Side-chain changes in a nanobody designed against a Microbacterium monooxygenase

The starting design was a 112-residue nanobody (VHH), modelled with its CDR2 and nearby framework lying against antibiotic biosynthesis monooxygenase from Microbacterium sp. JB110. Structures and binding effects alike were computed from modelled interfaces, not measured. Numbering runs sequentially along each chain, without an antibody scheme.

Target sequence: MLAITTRRPSSLAGCATRRDAAMADHGTAGVLTAVVTMTVKPDREEDYLAFVTGVMETVHREEPDVLLYVMHRHPQLPHTFVWVERYASRAALEAHSGSVHMAAAFQELPQFLTAPPEILELEQSLPA

Starting design: EVQLVESGGGLVQAGGSLRLSCVASGITGERINAAWYRQPPGNERDWVATIIGQYKLNADSVKGRFTVSRDNAKNTLYLQMNSLEPEDTATYYCWDSDSKIWGQGTLVTVSS

Predicted starting complex, target first:
Amino acid sequence: MLAITTRRPSSLAGCATRRDAAMADHGTAGVLTAVVTMTVKPDREEDYLAFVTGVMETVHREEPDVLLYVMHRHPQLPHTFVWVERYASRAALEAHSGSVHMAAAFQELPQFLTAPPEILELEQSLPA
Amino acid sequence: EVQLVESGGGLVQAGGSLRLSCVASGITGERINAAWYRQPPGNERDWVATIIGQYKLNADSVKGRFTVSRDNAKNTLYLQMNSLEPEDTATYYCWDSDSKIWGQGTLVTVSS
Repeated sequence: MLAITTRRPSSLAGCATRRDAAMADHGTAGVLTAVVTMTVKPDREEDYLAFVTGVMETVHREEPDVLLYVMHRHPQLPHTFVWVERYASRAALEAHSGSVHMAAAFQELPQFLTAPPEILELEQSLPA
Repeated sequence: EVQLVESGGGLVQAGGSLRLSCVASGITGERINAAWYRQPPGNERDWVATIIGQYKLNADSVKGRFTVSRDNAKNTLYLQMNSLEPEDTATYYCWDSDSKIWGQGTLVTVSS
């Protein structure tokens, strides 16, 4: 759902020494990825899905520097959803996390959850 | 090498307040990334509250009564607990999601 800068991801500096400039110049420098896992109350799953659909639509409409904002059902764990989010820059992530619509969303989100959201923030350092 | 130390628990009358602290050491990030859980006697450990960036999230059972906060300069996470009820009796734990380390816990007993 929401990616927040709680810690920096590790770099692959030793791995990329020969080709760093060429690969970074492909437009991947500064792009951030967040993987957010949400564990939802079983009896609130439909309400959660309706709620986060609205959040997703608002992000797609209002935040052009959010490059990807998509939810997946976990393939093994019940009532568990995984968001993959990509931001063009640290500034894009900060604009997203500081927006009025995300503040409103975070006020409502806990009613659906059995655990805190788990957030893994990643910095893309090599092209896909 | 990450360590979390909770404090501030004790015996309090129903309707009372307590403030818990969780002091972190050995963390590798720029700020403490921790959450509060509690384990009532004879029960499983339940989520209570967490901070994600600037947002404070509370489980439904404590919404409006508990407030989580953070002092990054002291690497400390706080839990202000107001309007305590006997059902809040539990050992309260701090959890660091980055290192997967629990603190030792601090006991809160709320008497009727």

Binder framework residues Y37 and W47, with T50 of CDR2, gathered around target loop residue P116, and W47 also met A115. Further along CDR2, I52 lay against target P117 and I119, and L57 against F106, P110 and P117. Binder Y55 rested on the target's helical S97, A103 and F106 and hydrogen-bonded to the S97 backbone. Framework D60 formed a salt bridge with target K41. All changes below were in the binder, and each variant was compared with the current lead, initially this design.

The first variant combined R to Y at position 31, T to I at position 50 and N to R at position 58. Predicted binding was greatly reduced, and no reliable pose emerged. Binder R31 in CDR1 had no lasting target contact and N58 in CDR2 only grazed target P110. Isoleucine may have crowded target P116, but the changes could not be separated.

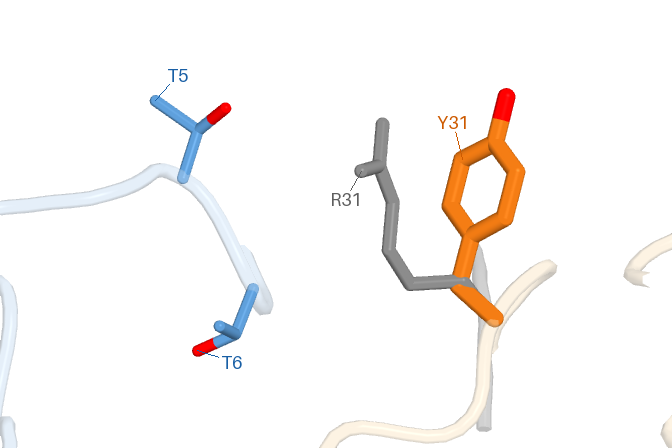
R to Y at position 31, overlaid on the earlier pose near target T5 and T6, with the old side chain gray, the new one orange and target residues blue. Each close-up shows one of several predicted models, with close polar atoms joined by dashes; the discussion ignores those that don't recur across predictions.

Changing E to D at position 30 and L to W at position 57 made predicted binding much weaker, with placement uncertain. Binder E30 in CDR1 had been free of the target, whereas L57 fitted among target F106, P110 and P117. A bulky indole may not have suited that space.

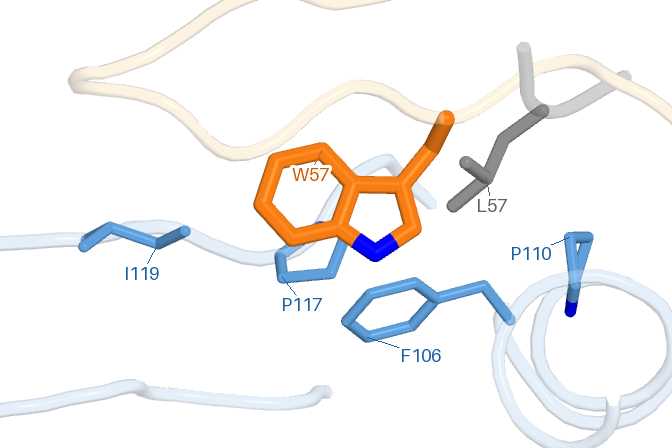
L to W at position 57, with target F106, P110, P117 and I119.

N to Y at position 58, with D to E at position 98, was predicted to diminish binding sharply. The complex could not be modelled with confidence. Binder N58 had been marginal and D98 in CDR3 had no steady partner, so the contacts did not explain this.

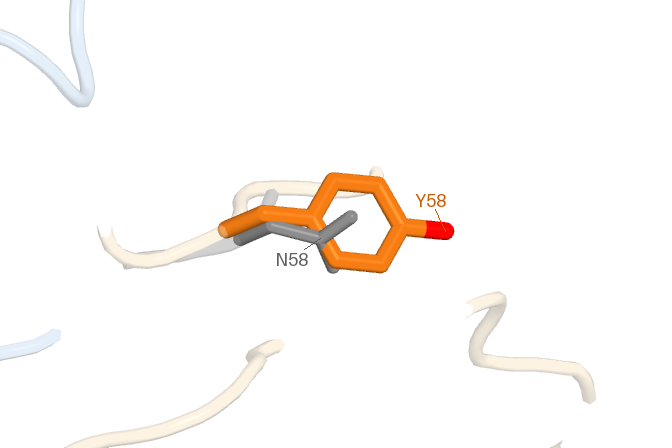
N to Y at position 58, overlaid on the earlier pose, with no target residue near enough to draw.

With E to Q at position 30, R to Y at position 31 and Y to M at position 55, predicted binding was reduced. Neither CDR1 position engaged the target before or after. Binder M55 kept target F106 but lost S97 and A103, and its side chain could not donate tyrosine's hydrogen bond, a plausible cost. The pose shifted, and binder I52 left target P117.

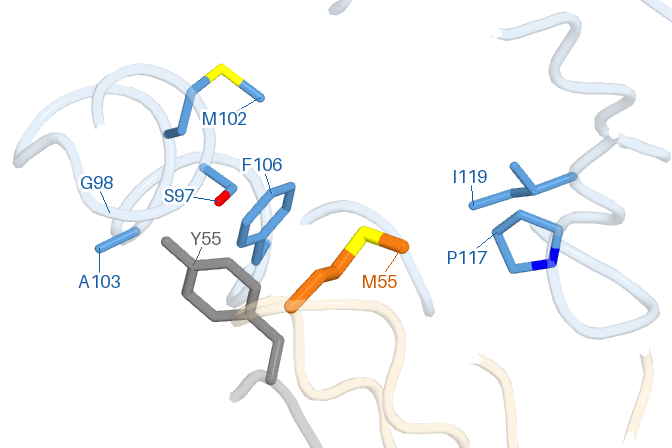
Y to M at position 55, with target S97, A103 and F106 among the neighbors.

Y to R at position 55 and N to S at position 58 gave far weaker predicted binding and no dependable pose. Arginine can donate hydrogen bonds, but its flexible, charged side chain may have been a poor substitute for a ring against target A103 and F106. The peripheral serine could also have contributed.

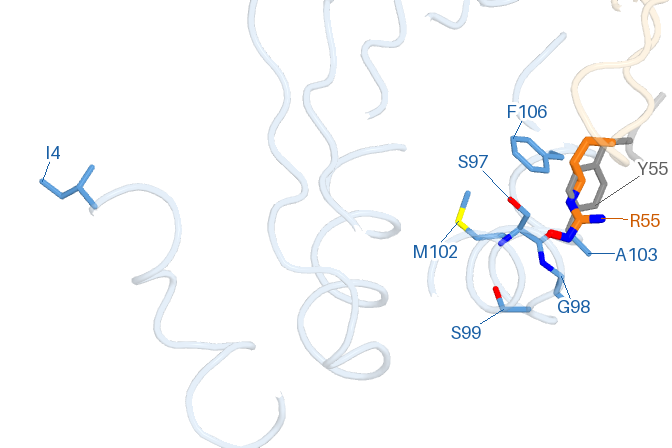
Y to R at position 55, near target S97, M102, A103 and F106.

The next variant carried E to R at position 30, Y to H at position 55 and S to Q at position 97. Predicted binding was improved, and it became the current lead. The smaller ring of binder H55 preserved the hydrogen bond to the target S97 backbone and the contacts with A103 and F106. In CDR3, where serine had made no steady contact, Q97 reached target strand residue E118 and hydrogen-bonded to the I119 backbone. Binder K100 gained a salt bridge with E118, while R30 stayed unengaged. The new CDR3 contacts offered a likely, though not isolated, explanation.

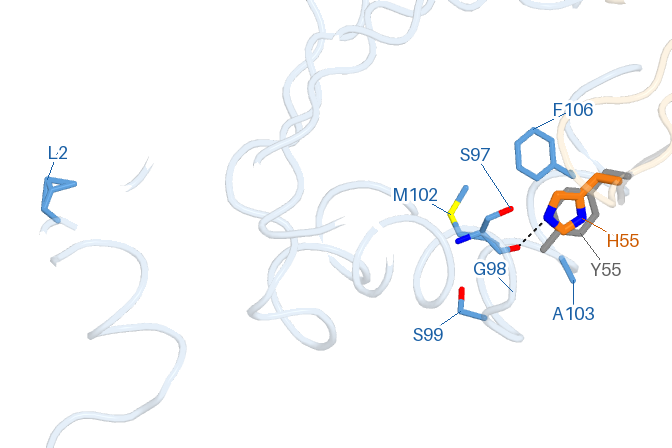
Y to H at position 55, near target S97, M102, A103 and F106.

Predicted binding after I to S at position 52 and N to S at position 58 was much weaker, and the pose was unresolved. Binder I52 had covered target P117 and I119, a nonpolar surface that a small hydroxyl side chain would probably cover poorly.

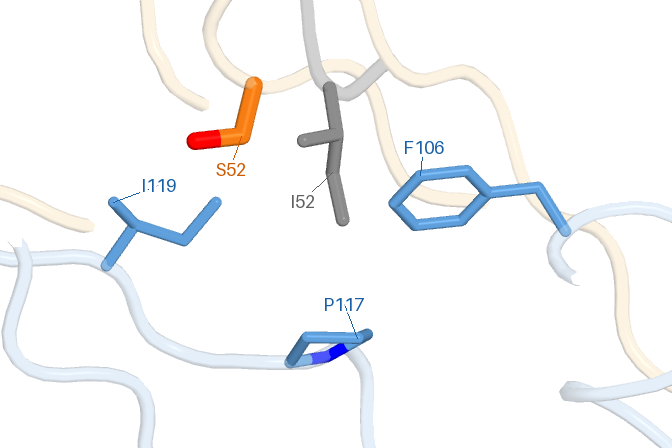
I to S at position 52, overlaid on the earlier pose, with target F106, P117 and I119.

T to I at position 50, paired with I to V at position 52, was predicted to diminish binding greatly. Binder I50 extended from target P116 to P117, while the shorter V52 retained only I119. The pose shifted, separating binder Y37 from target P116 and breaking the H55 hydrogen bond and D60 salt bridge. Binder K63 gained a hydrogen bond to the target Q107 backbone, but R31 approached the like-charged target R90. Moving bulk toward position 50 appeared to unseat the interface.

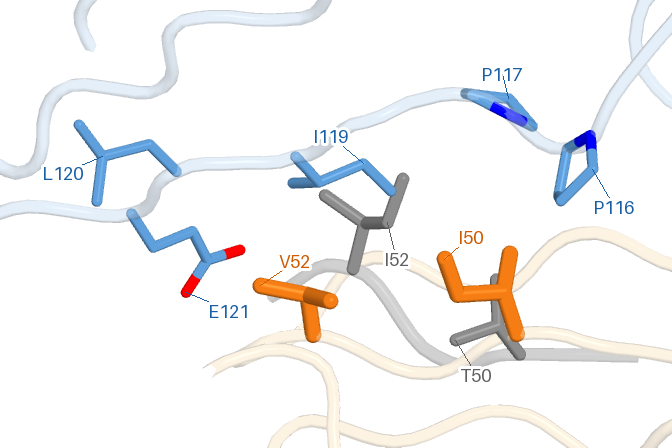
I to V at position 52 and T to I at position 50 near target P116, P117 and I119, with the old binder overlaid on the new pose.

A variant with T to S at position 50, L to N at position 57 and Q to K at position 97 had much weaker predicted binding and no trustworthy pose. Serine trimmed a methyl group beside target P116, asparagine put a polar amide where leucine had met F106 and the prolines, and lysine removed the amide that bonded to I119. Their separate effects were unknown.

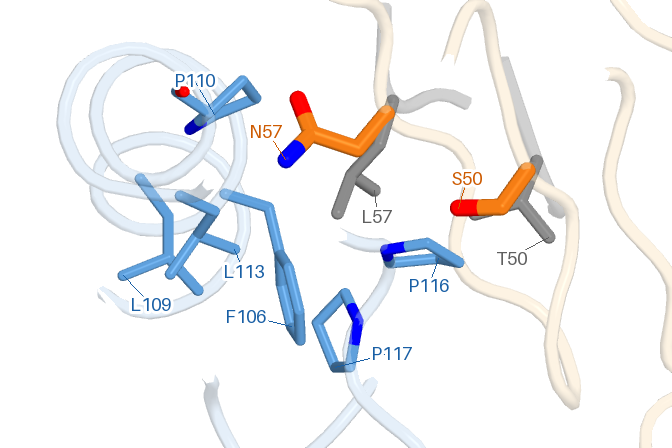
L to N at position 57 and T to S at position 50, overlaid on the earlier pose near target F106, P110, P116 and P117.

T to Q at position 50, Q to L at position 54 and L to M at position 57 together greatly reduced predicted binding. Binder Q50 kept target P116 and added a hydrogen bond to the P117 backbone, and L54, at a previously unengaged CDR2 position, met target E94. M57 kept both prolines but exchanged target F106 for L109. As the pose shifted, binder I52 lost target P117 and Q97 lost E118. The new contacts apparently did not compensate.

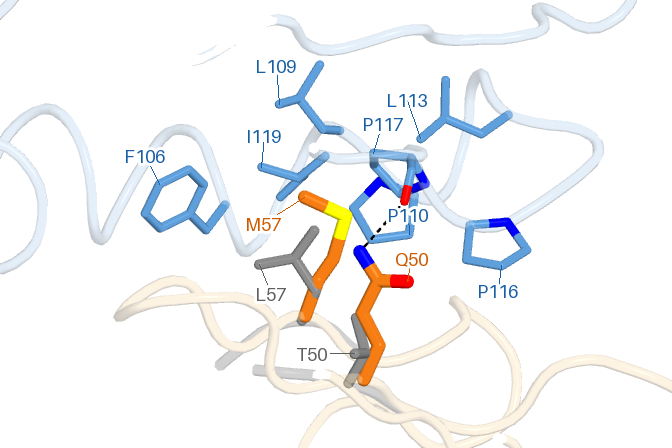
L to M at position 57 and T to Q at position 50 near target F106, L109, P116 and P117, with the old binder overlaid on the new pose.

When T to R at position 50 accompanied K to I at position 100, predicted binding was far weaker and no pose was well supported. Arginine was probably too large beside target P116, and isoleucine could not form lysine's salt bridge with target E118.

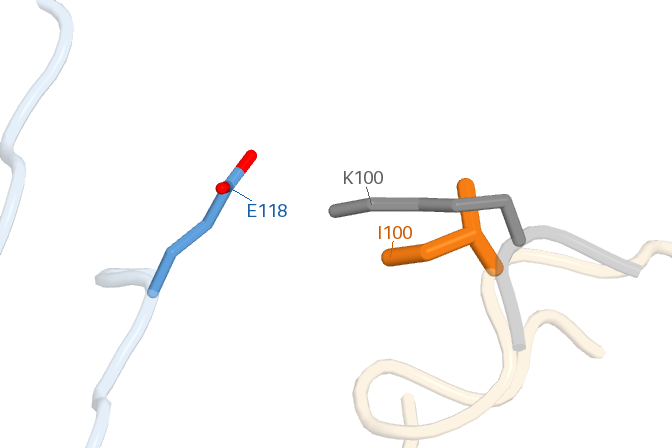
K to I at position 100, overlaid on the earlier pose, with target E118.

L to Y at position 57, Q to N at position 97 and K to D at position 100 were predicted to diminish binding severely. The nanobody adopted a different pose, with Y57 against target A115 and P116 instead of leucine's partners. Binder N97 and D100 abandoned the target strand, N97 hydrogen-bonding to target T6 and R7, and D100 to S10. Repulsion between aspartate and target E118 may have encouraged the move.

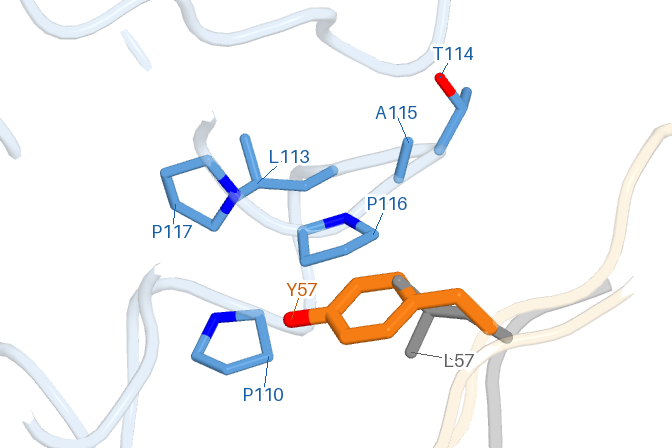
L to Y at position 57 near target P110, A115 and P116, with the old binder overlaid on the new pose.

Combining N to T at position 33, A to G at position 35 and T to G at position 50 weakened predicted binding. In CDR1, T33 only brushed target P117 and I119, much as asparagine had brushed I119. The glycines gave up contact with target P116, as did binder Y37, and L57 lost P117. Binder R30 gained a salt bridge with target E121 but neared the positive R90. Removing both side chains may have left P116 too loosely enclosed.

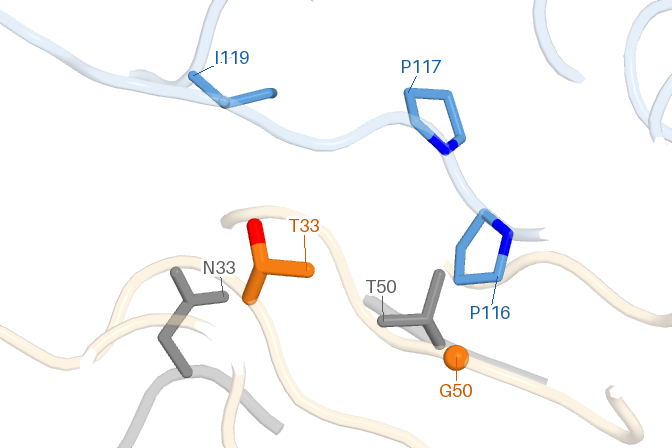
N to T at position 33 and T to G at position 50, with target P116, P117 and I119.

G to Y at position 53, with K to R at position 100, was predicted to boost binding, and this variant became the current lead. Where glycine in CDR2 had made no steady contact, Y53 spanned target helix residues L93 and S97 and strand residues I119 and E121, hydrogen-bonding to E121. The pose shifted, bringing binder I32 against target I119 and E121, and R30 near the like-charged R90. Because R100 gave up the salt bridge and only skimmed target E118, tyrosine was the likelier source of the gain.

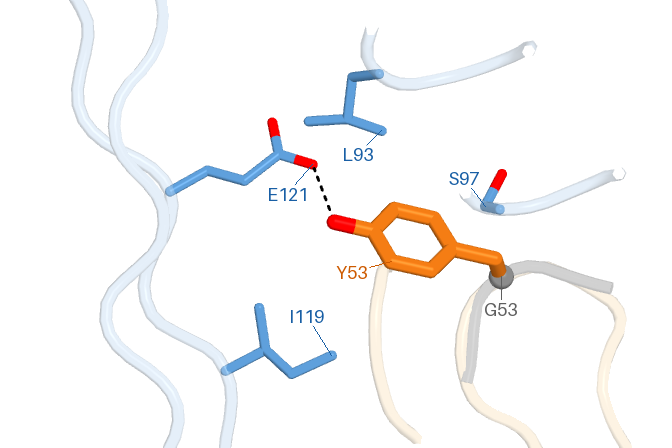
G to Y at position 53, with target L93, S97, I119 and E121.

With N to S at position 33 and T to S at position 50, predicted binding was stronger, and both changes were carried forward. Binder N33 had by then acquired a hydrogen bond to the target P117 backbone, which S33 lost, and S50 touched P116 more lightly than threonine had. These losses did not explain the outcome, although smaller side chains may have eased the fit.

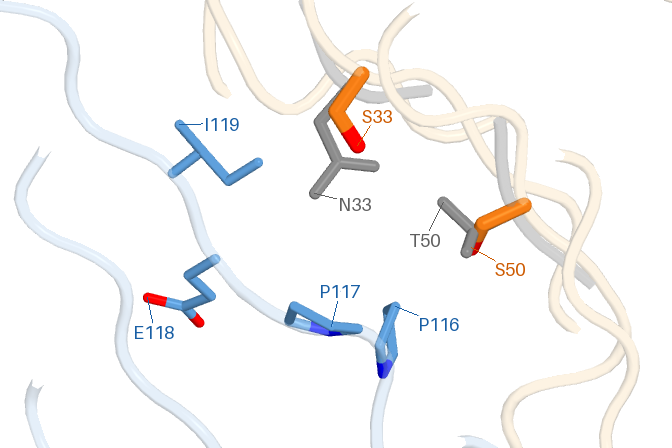
N to S at position 33 and T to S at position 50, with target P116, P117, E118 and I119.

Q to S at position 54 and Q to K at position 97 reduced predicted binding. Binder Q54 had been hydrogen-bonded to the target S97 backbone in the current lead, whereas serine made no stable contact. K97 stayed against target E118 but lost the bond to the I119 backbone and formed no salt bridge. Either lost hydrogen bond could have mattered.

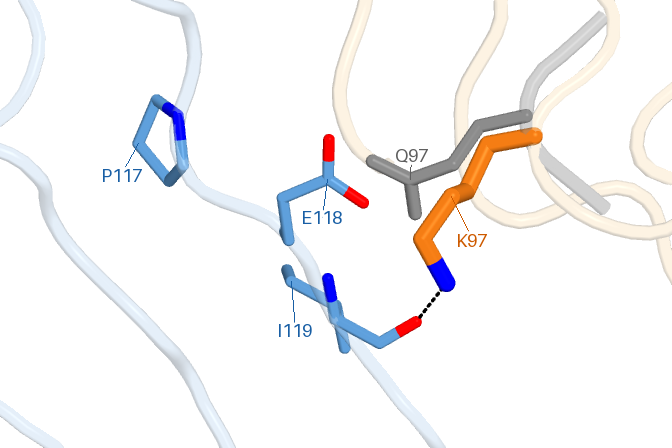
Q to K at position 97, with target P117, E118 and I119.

After H to I at position 55 and Q to Y at position 97, predicted binding was much weaker. Binder I55 touched target S97 and F106 but lost A103 and the backbone hydrogen bond. Y97 lay along target E118 and I119 without glutamine's hydrogen bond. Binder Q54 gained bonds to the target E94 backbone and to S97, while W47 lost target A115 and Y53 lost S97. Nonpolar contact seemed a poor replacement for the backbone bonds at positions 55 and 97.

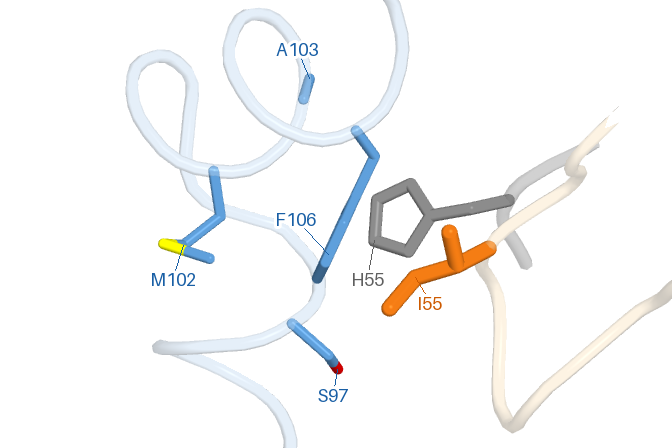
H to I at position 55, with target S97, M102, A103 and F106.

The best design overall was the lead carrying R30, S33, S50, Y53, H55, Q97 and R100. Its predicted binding was far stronger than that of the starting design, and its interface was modelled with confidence.

Final design: EVQLVESGGGLVQAGGSLRLSCVASGITGRRISAAWYRQPPGNERDWVASIIYQHKLNADSVKGRFTVSRDNAKNTLYLQMNSLEPEDTATYYCWDQDSRIWGQGTLVTVSS

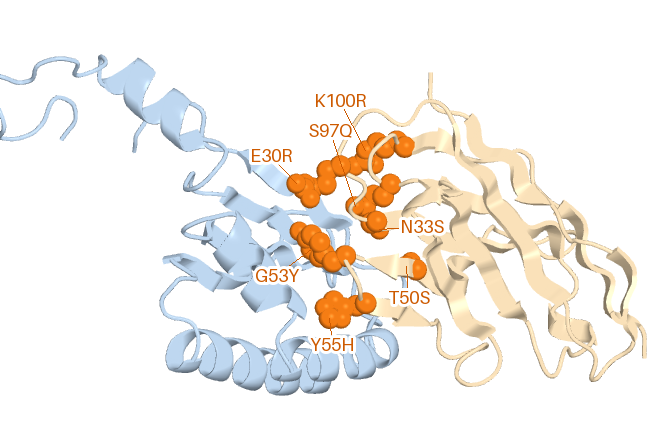
The whole final complex, with the target pale blue, the binder pale orange and side chains that differ from the start as orange spheres.

For this target, the predictions favored a nonpolar center bordered by hydrogen bonds to the backbone. Aromatic binder Y37 and W47 enclosed target P116, while aliphatic I52 and L57 covered P117, I119, F106 and P110. Tyrosine at binder position 53 linked the target helix and strand, supported by I32. Position 55 suited a ring able to donate a hydrogen bond, histidine or tyrosine. Glutamines at binder positions 54 and 97 reached the backbones of target S97 and I119, and D60 paired with target K41. Position 50 suited a small serine or threonine.

The predictions disfavored large side chains at binder position 50, glycines at both 35 and 50, any tested replacement of I52 or L57, and loss of the backbone hydrogen bonds at 55 and 97. Variants that changed N58 or removed the positive charge at 100 also fared poorly. Because every variant combined changes, these preferences remained inferences about individual positions.